Nanobody swaps against the NAD/NADP transhydrogenase alpha subunit of Sorangium cellulosum

Target sequence: MPEMRFVIEWPSGEQQVCYSPSLVVKEHLDVGESYDLDDFVSRCRTALDIASERVFKKYGFPCSLARAEAARIASAAARFHGRSGAKVRVLRFVE

Starting nanobody, numbered sequentially along the chain: QVQLQESGGGLVQPGGSLRLSCAASGTGFNLDYMGWYRQAPGKERELVASINGPDGTYYAESVEGRFTISRDNVKNTLYLQMNSLKPEDTAMYYCRDFFNLSWGQGTQVTVSS

Here is the predicted structure of the unmutated complex.
Amino acid sequence: MPEMRFVIEWPSGEQQVCYSPSLVVKEHLDVGESYDLDDFVSRCRTALDIASERVFKKYGFPCSLARAEAARIASAAARFHGRSGAKVRVLRFVE
Amino acid sequence: QVQLQESGGGLVQPGGSLRLSCAASGTGFNLDYMGWYRQAPGKERELVASINGPDGTYYAESVEGRFTISRDNVKNTLYLQMNSLKPEDTAMYYCRDFFNLSWGQGTQVTVSS
């Protein structure tokens, strides 16, 4: 099952390399696009939940890395909650 | 299902210390992906400290050097050690599980002379 990474830029300018066990993230995020903080977290959680379900259907157990990555993204995003106009930019996909 | 129960809040004078506990029970949580938030009257909840797996720990600037997050995987308990407390630390403190995005009920911390 092909996996990928995606690189994002937080409102601070800090970059983060994110993991997905499936290419489904490419259906939920666009390279070069900026998303409101809450919208970004929601898109990532949806995509990573789908990725985890695909792993479960294929191998019979859920993907702990997808769940951990969704939690990692949500935790990092929490640092910027309450900032007016905070955006997250998707910089590139890495396959 | 995860259940989170905070405890350890109370009334303390400026410069004092408290240790908050968050007992986690049920299934589907991971103590390496947990956080403490606080909410002062009239304000939104804010992240105070968190554990984020391989990224380690995070502290809000207002509490760094004074607060310490830790966990005990045997007791399934998350802790927040709060030292050198200030009146501006007065808030309801909440534990959060980032795997399930679940909240505890909160424990009140009041710092007042």

All structures and outcomes here are model predictions rather than measurements, and real binding may differ.

1. Problem: What does Ser50Gln, in the binder's CDR2, do to the starting design? Solution: The swap is predicted to strengthen binding. Serine only grazes the target's Ser75, whereas glutamine rests against it and hydrogen bonds to both its side chain and its backbone. The longer polar side chain probably spans a gap that serine cannot. This mutant becomes the current lead.

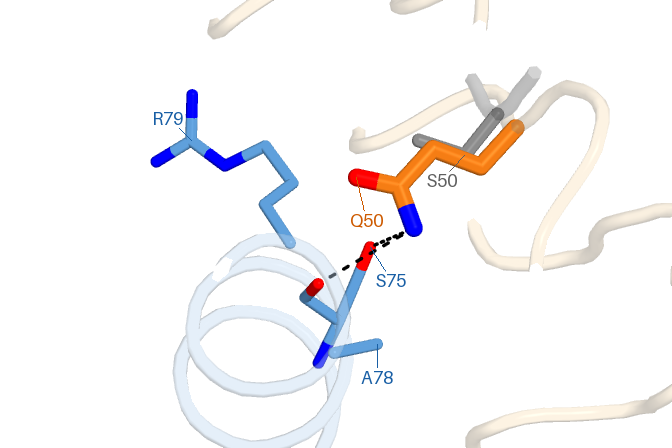
Ser50Gln near target Ser75, Ala78 and Arg79, with the old side chain gray, the new one orange and target residues blue. Only one of the repeated predictions is pictured each time, with dashes for its possible hydrogen bonds; the discussion ignores those that don't recur across predictions.

2. Problem: How does the current lead respond to Asn52Leu, also in CDR2? Solution: This mutant is predicted to weaken binding sharply. Asparagine lies against the target's Arg72 and Ser75, but with leucine the model finds no reliable placement for the binder. A purely hydrocarbon side chain may be a poor match for these polar neighbors.

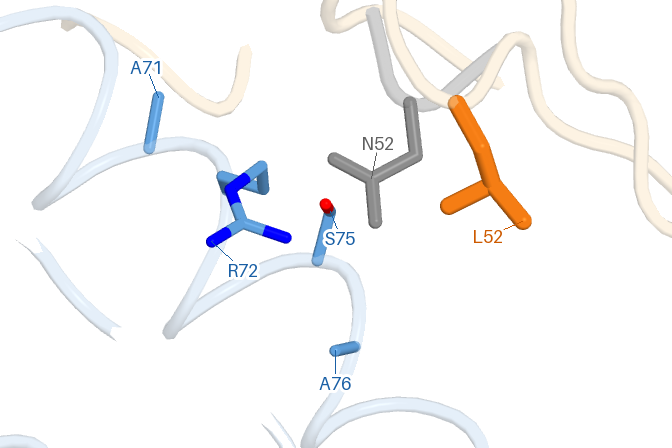
Asn52Leu with target Ala71, Arg72, Ser75 and Ala76.

3. Problem: What if Asn52Gly removes that side chain altogether? Solution: A large weakening of binding is predicted. Glycine makes no lasting target contact, and the binder shifts: its Tyr33 leaves target Ala68 and its Phe98 leaves Ala71. New hydrogen bonds, from binder Arg45 to target His81 and from binder Phe99 and Asn100 to target Arg67, do not compensate. A side chain here seems to help hold the binder in position.

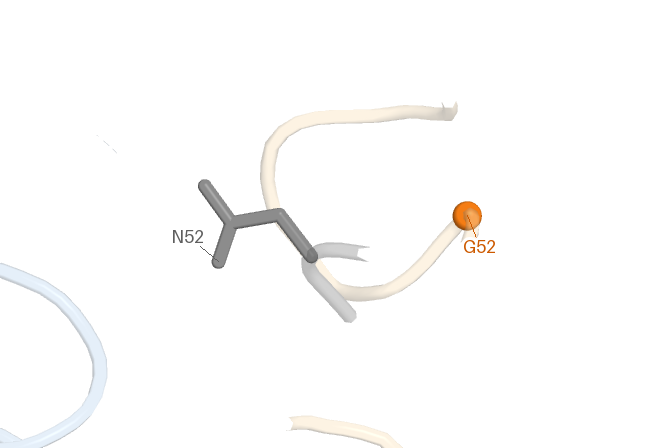
Asn52Gly, with the earlier binder overlaid on the mutant's pose and no target residue near enough to draw.

4. Problem: How does a negative charge fare there, with Asn52Glu? Solution: Glutamate is predicted to strengthen binding. It trades asparagine's contacts with target Arg72 and Ser75 for a salt bridge to Arg79. That pairing apparently outweighs losses elsewhere: binder Tyr33 leaves target Ala68, Leu47 leaves Arg79, and Gln50 keeps only its hydrogen bond to the Ser75 backbone. The current lead now carries Ser50Gln + Asn52Glu.

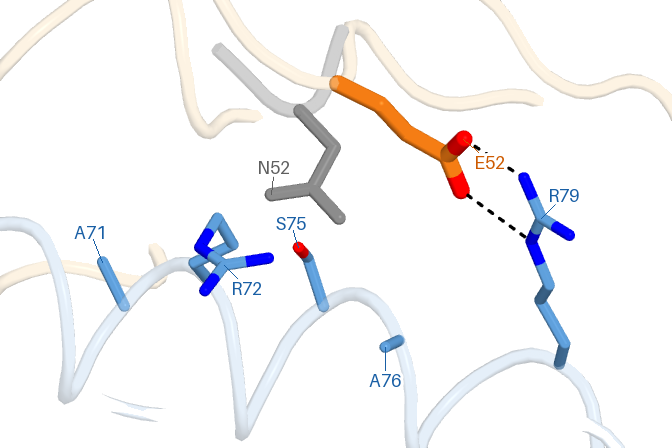
Asn52Glu with target Ala71, Arg72, Ser75, Ala76 and Arg79.

5. Problem: What follows from Phe98Leu, which makes a CDR3 residue smaller and aliphatic? Solution: The swap is predicted to weaken binding greatly. Phenylalanine covers the target's Ala71, Ala74, Ser75 and Ala78, and its backbone hydrogen bonds to target Arg45. Leucine retains only the Ala71 and Ser75 contacts. Such small helix residues leave a shallow surface that a flat ring probably covers better.

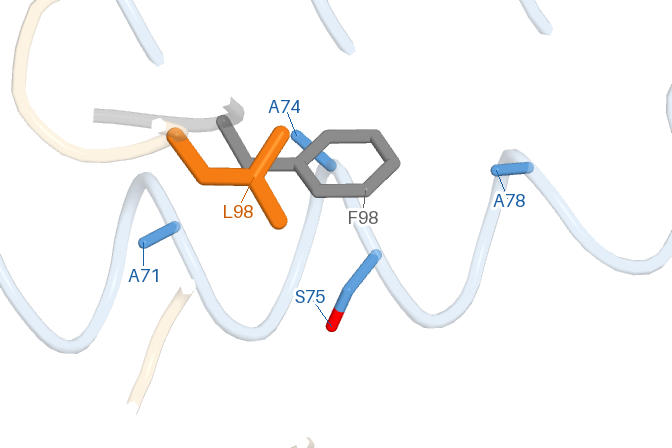
Phe98Leu with target Ala71, Ala74, Ser75 and Ala78.

6. Problem: Phe99Tyr adds a hydroxyl to the next CDR3 ring; what is the effect? Solution: It is predicted to strengthen binding. Tyrosine preserves the contacts with target Arg67, Ala68 and Ala71 and the backbone hydrogen bond to target Arg45, and adds another to Arg67. The new bond comes from the binder's backbone, so the hydroxyl may help indirectly, by settling the loop. The swap joins the current lead.

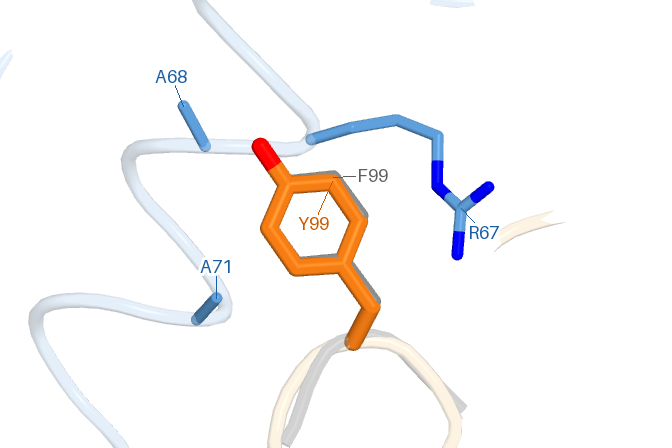
Phe99Tyr with target Arg67, Ala68 and Ala71.

7. Problem: What happens when Leu101Gln makes a CDR3 side chain polar? Solution: The prediction is that it weakens binding. Both residues lean on the target's Arg45, so the contacts alone do not explain the difference. Leucine may simply be the better partner for the hydrocarbon stretch of the arginine side chain.

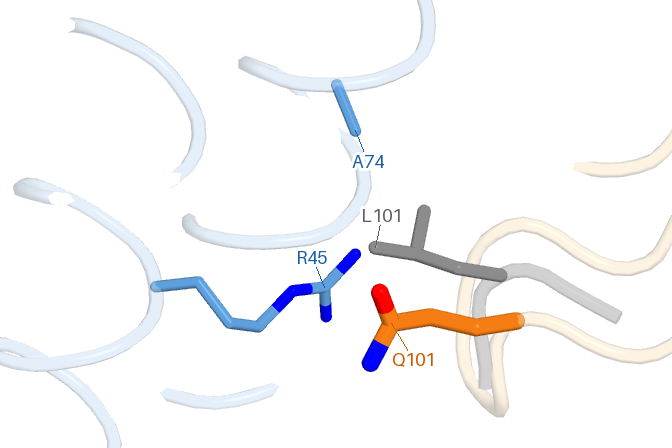
Leu101Gln with target Arg45 and Ala74.

8. Problem: What does trimming a CDR2 ring with Tyr58Ala do? Solution: It is predicted to weaken binding severely. Tyrosine lies against the target's Arg79, and the alanine mutant cannot be placed on the target with confidence. Aromatic rings pair well with arginine's flat, charged end, and a methyl group is probably too small to substitute.

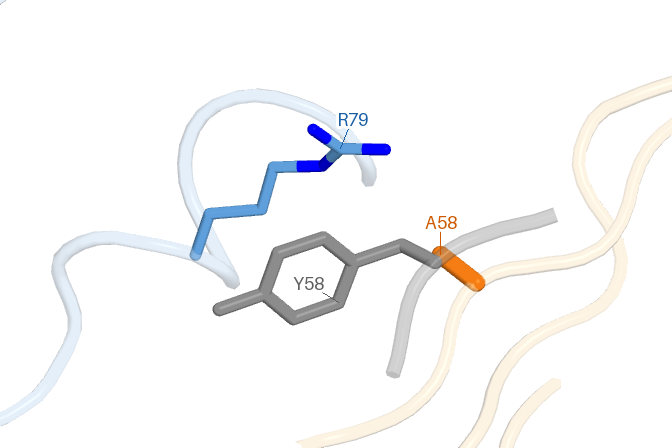
Tyr58Ala with target Arg79.

9. Problem: And how does Tyr58Glu, an acid in the same place, compare with the current lead? Solution: This swap too is predicted to weaken binding by a wide margin. The tyrosine contact with target Arg79 goes, and no dependable complex emerges. Binder Glu52 already pairs with that arginine, so a second acid may add little. Taken with the alanine mutant, this suggests that the ring itself matters.

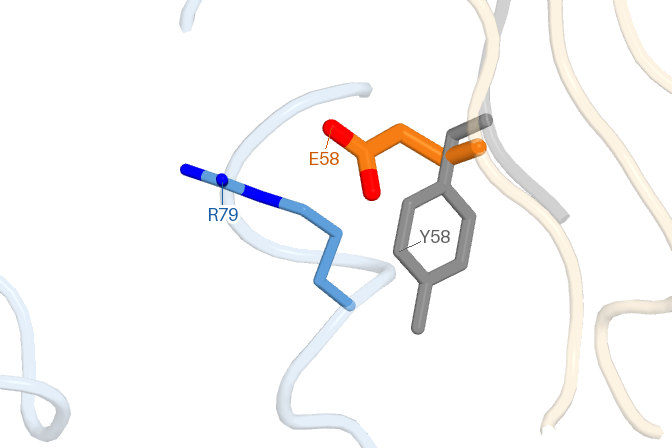
Tyr58Glu with target Arg79.

10. Problem: What comes of Leu101Ile, which keeps size and hydrophobicity but moves the branch? Solution: Isoleucine is predicted to weaken binding. It still touches the target's Arg45, but binder Tyr99 loses its backbone hydrogen bond to that residue. Branching next to the main chain may nudge CDR3 out of its preferred shape.

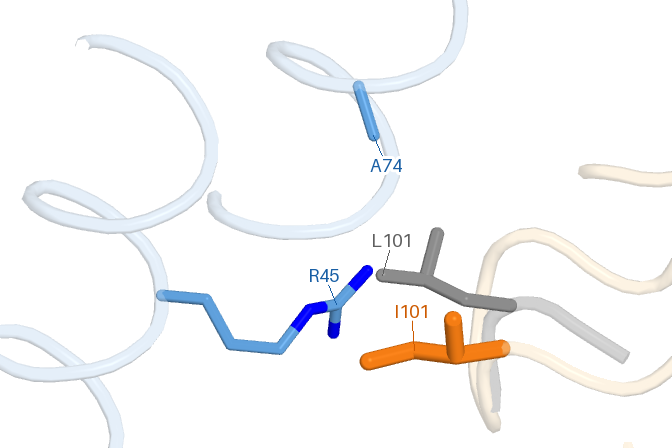
Leu101Ile with target Arg45 and Ala74.

11. Problem: How does the binder take a negative charge at this position, Leu101Asp? Solution: The model predicts that the swap weakens binding. Aspartate contacts the target's Arg45, as leucine does, yet forms no salt bridge, and binder Tyr99 again loses its backbone bond to that arginine. An opposite charge nearby seems insufficient without the geometry to pair.

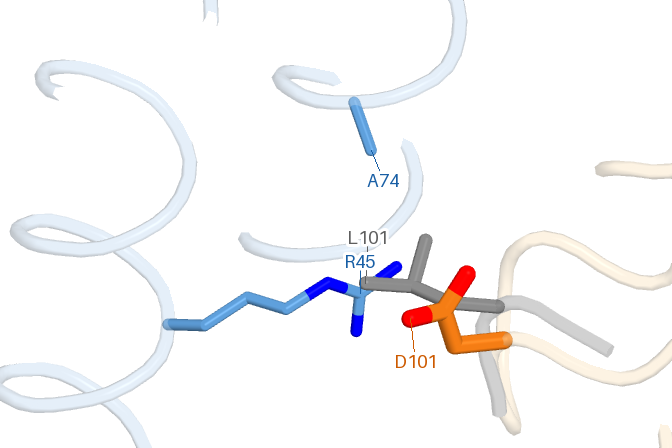
Leu101Asp with target Arg45 and Ala74.

12. Problem: What is the effect of a different ring in CDR3, Tyr99His? Solution: Histidine is predicted to weaken binding. It keeps the backbone hydrogen bond to target Arg45 and the contact with Ala71, but loses Ala68 and both interactions with Arg67. Its smaller, more polar ring probably cannot cover as much of the helix as tyrosine does.

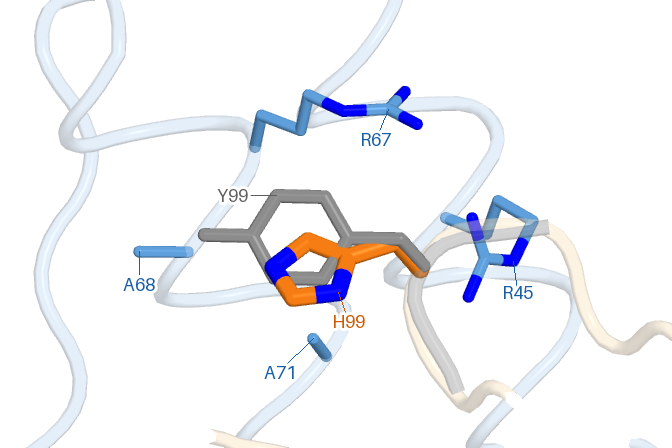
Tyr99His with target Arg45, Arg67, Ala68 and Ala71.

13. Problem: What does enlarging the neighboring ring with Phe98Trp bring? Solution: The mutant is expected to weaken binding. Tryptophan touches the same target residues, Ala71, Ala74, Ser75 and Ala78, and keeps the backbone bond to target Arg45, so the contacts offer no clear cause. The extra bulk gains no partner and may fit less comfortably.

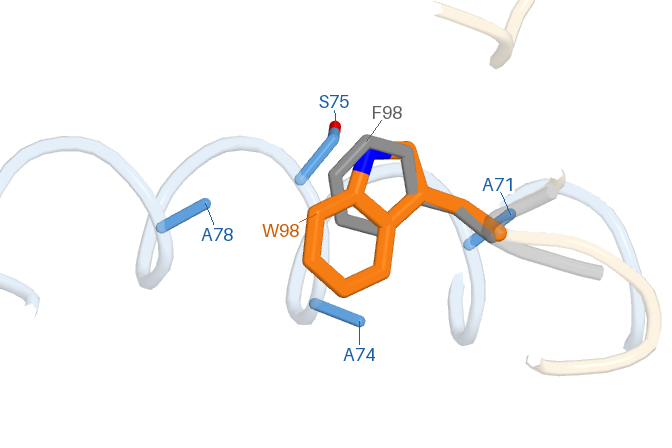
Phe98Trp with target Ala71, Ala74, Ser75 and Ala78.

14. Problem: In CDR1, what results when Tyr33Phe removes a hydroxyl? Solution: The removal is predicted to weaken binding. Either ring sits against the target's Ala71 and Arg72, which leaves the result unexplained by contacts. The hydroxyl may suit the polar surroundings of the arginine or support the binder's own loops.

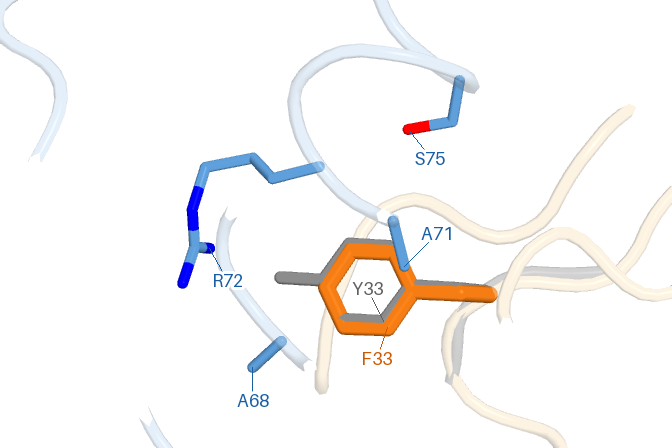
Tyr33Phe with target Ala68, Ala71, Arg72 and Ser75.

15. Problem: How does Phe98Leu behave now that the current lead has Tyr99 beside it? Solution: Once more it is predicted to weaken binding greatly. Leucine touches only the target's Ser75, giving up Ala71, Ala74, Ala78 and the backbone bond to target Arg45. With leucine apparently too small in both settings and tryptophan perhaps too large, phenylalanine looks the closest fit.

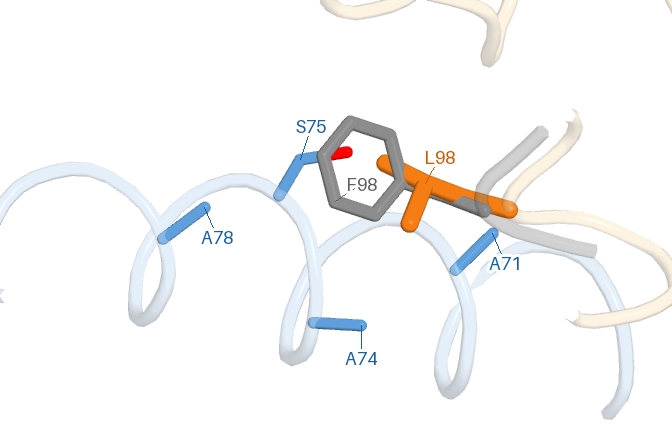
Phe98Leu with target Ala71, Ala74, Ser75 and Ala78.

16. Problem: What about a short, polar, branched residue in CDR3, Leu101Thr? Solution: Threonine is predicted to weaken binding. It only brushes the target's Arg45, against which leucine rests. Since glutamine, isoleucine and aspartate also trail leucine, this position seems to depend on reach, shape and hydrophobicity together.

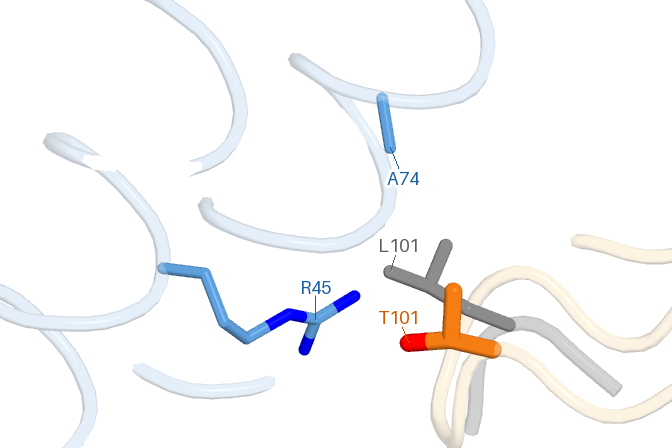
Leu101Thr with target Arg45 and Ala74.

17. Problem: What happens when Tyr33Lys exchanges the CDR1 ring for a flexible, charged chain? Solution: The swap is predicted to weaken binding drastically. Tyrosine contacts the target's Ala71 and Arg72, while the lysine mutant has no trustworthy bound arrangement. Losing the ring and bringing a positive charge toward Arg72 could both contribute, which would fit the smaller penalty for phenylalanine.

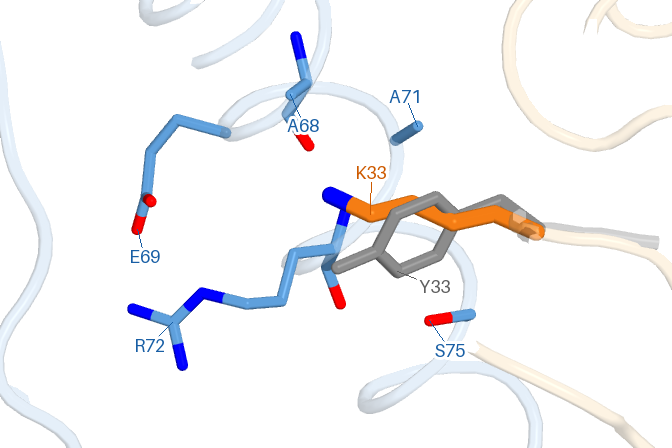
Tyr33Lys, overlaid on the earlier design's pose, with target Ala68, Glu69, Ala71, Arg72 and Ser75.

18. Problem: What does Pro54Ala, which frees the CDR2 backbone from a proline ring, change? Solution: It is predicted to leave binding about the same. Neither residue makes a persistent target contact, and the loop seems not to need proline's rigidity. The current lead keeps Pro54.

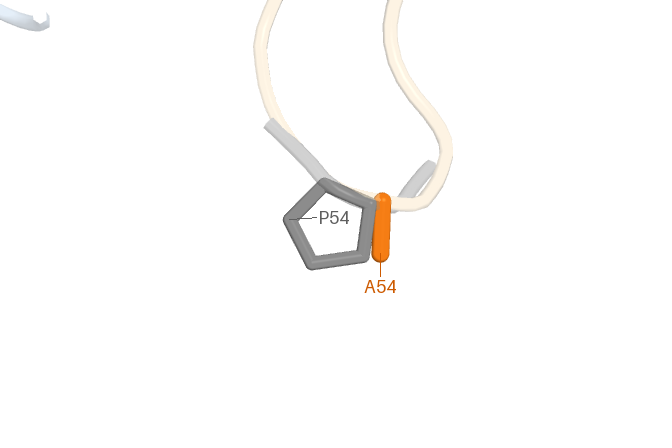
Pro54Ala, with no target residue near enough to draw.

The best design overall is Ser50Gln + Asn52Glu + Phe99Tyr. It has a confidently modelled interface and is predicted to bind far more strongly than the starting nanobody.

Final sequence: QVQLQESGGGLVQPGGSLRLSCAASGTGFNLDYMGWYRQAPGKERELVAQIEGPDGTYYAESVEGRFTISRDNVKNTLYLQMNSLKPEDTAMYYCRDFYNLSWGQGTQVTVSS

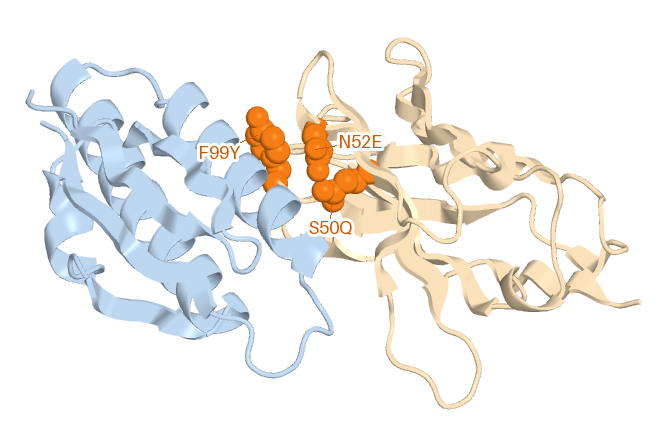
The whole final complex, with the target pale blue, the binder pale orange and the side chains that differ from the start as orange spheres.

This target offers a mostly helical surface of small residues, Ala68, Ala71, Ala74, Ser75 and Ala78, bordered by Arg45, Arg67, Arg72 and Arg79. The predictions favor covering it with well-sized aromatic rings. On the binder, that means Phe98 over the alanines and serine, Tyr99 along Arg67, Ala68 and Ala71, Tyr33 against Ala71 and Arg72, and Tyr58 against Arg79. The backbone at binder positions 98 and 99 should stay placed to hydrogen bond with the target's Arg45, and at 99 with Arg67 too.

Around those rings, the predictions favor polar side chains long enough to reach a partner: binder Gln50 to the backbone of target Ser75, and Glu52 to Arg79. Leucine is preferred at binder position 101, beside target Arg45. Framework Leu47 touches target Ala78 but is untested, and position 54 accepts proline or alanine.

The predictions argue most strongly against replacing the rings at binder positions 33, 58 and 98 with non-aromatic residues, and against leucine or glycine at 52. Smaller penalties attach to phenylalanine at 33, tryptophan at 98, histidine at 99, and polar or beta-branched residues at 101. Despite the target's many arginines, an added acid is favored only at 52, where it forms a salt bridge, and not at 58 or 101.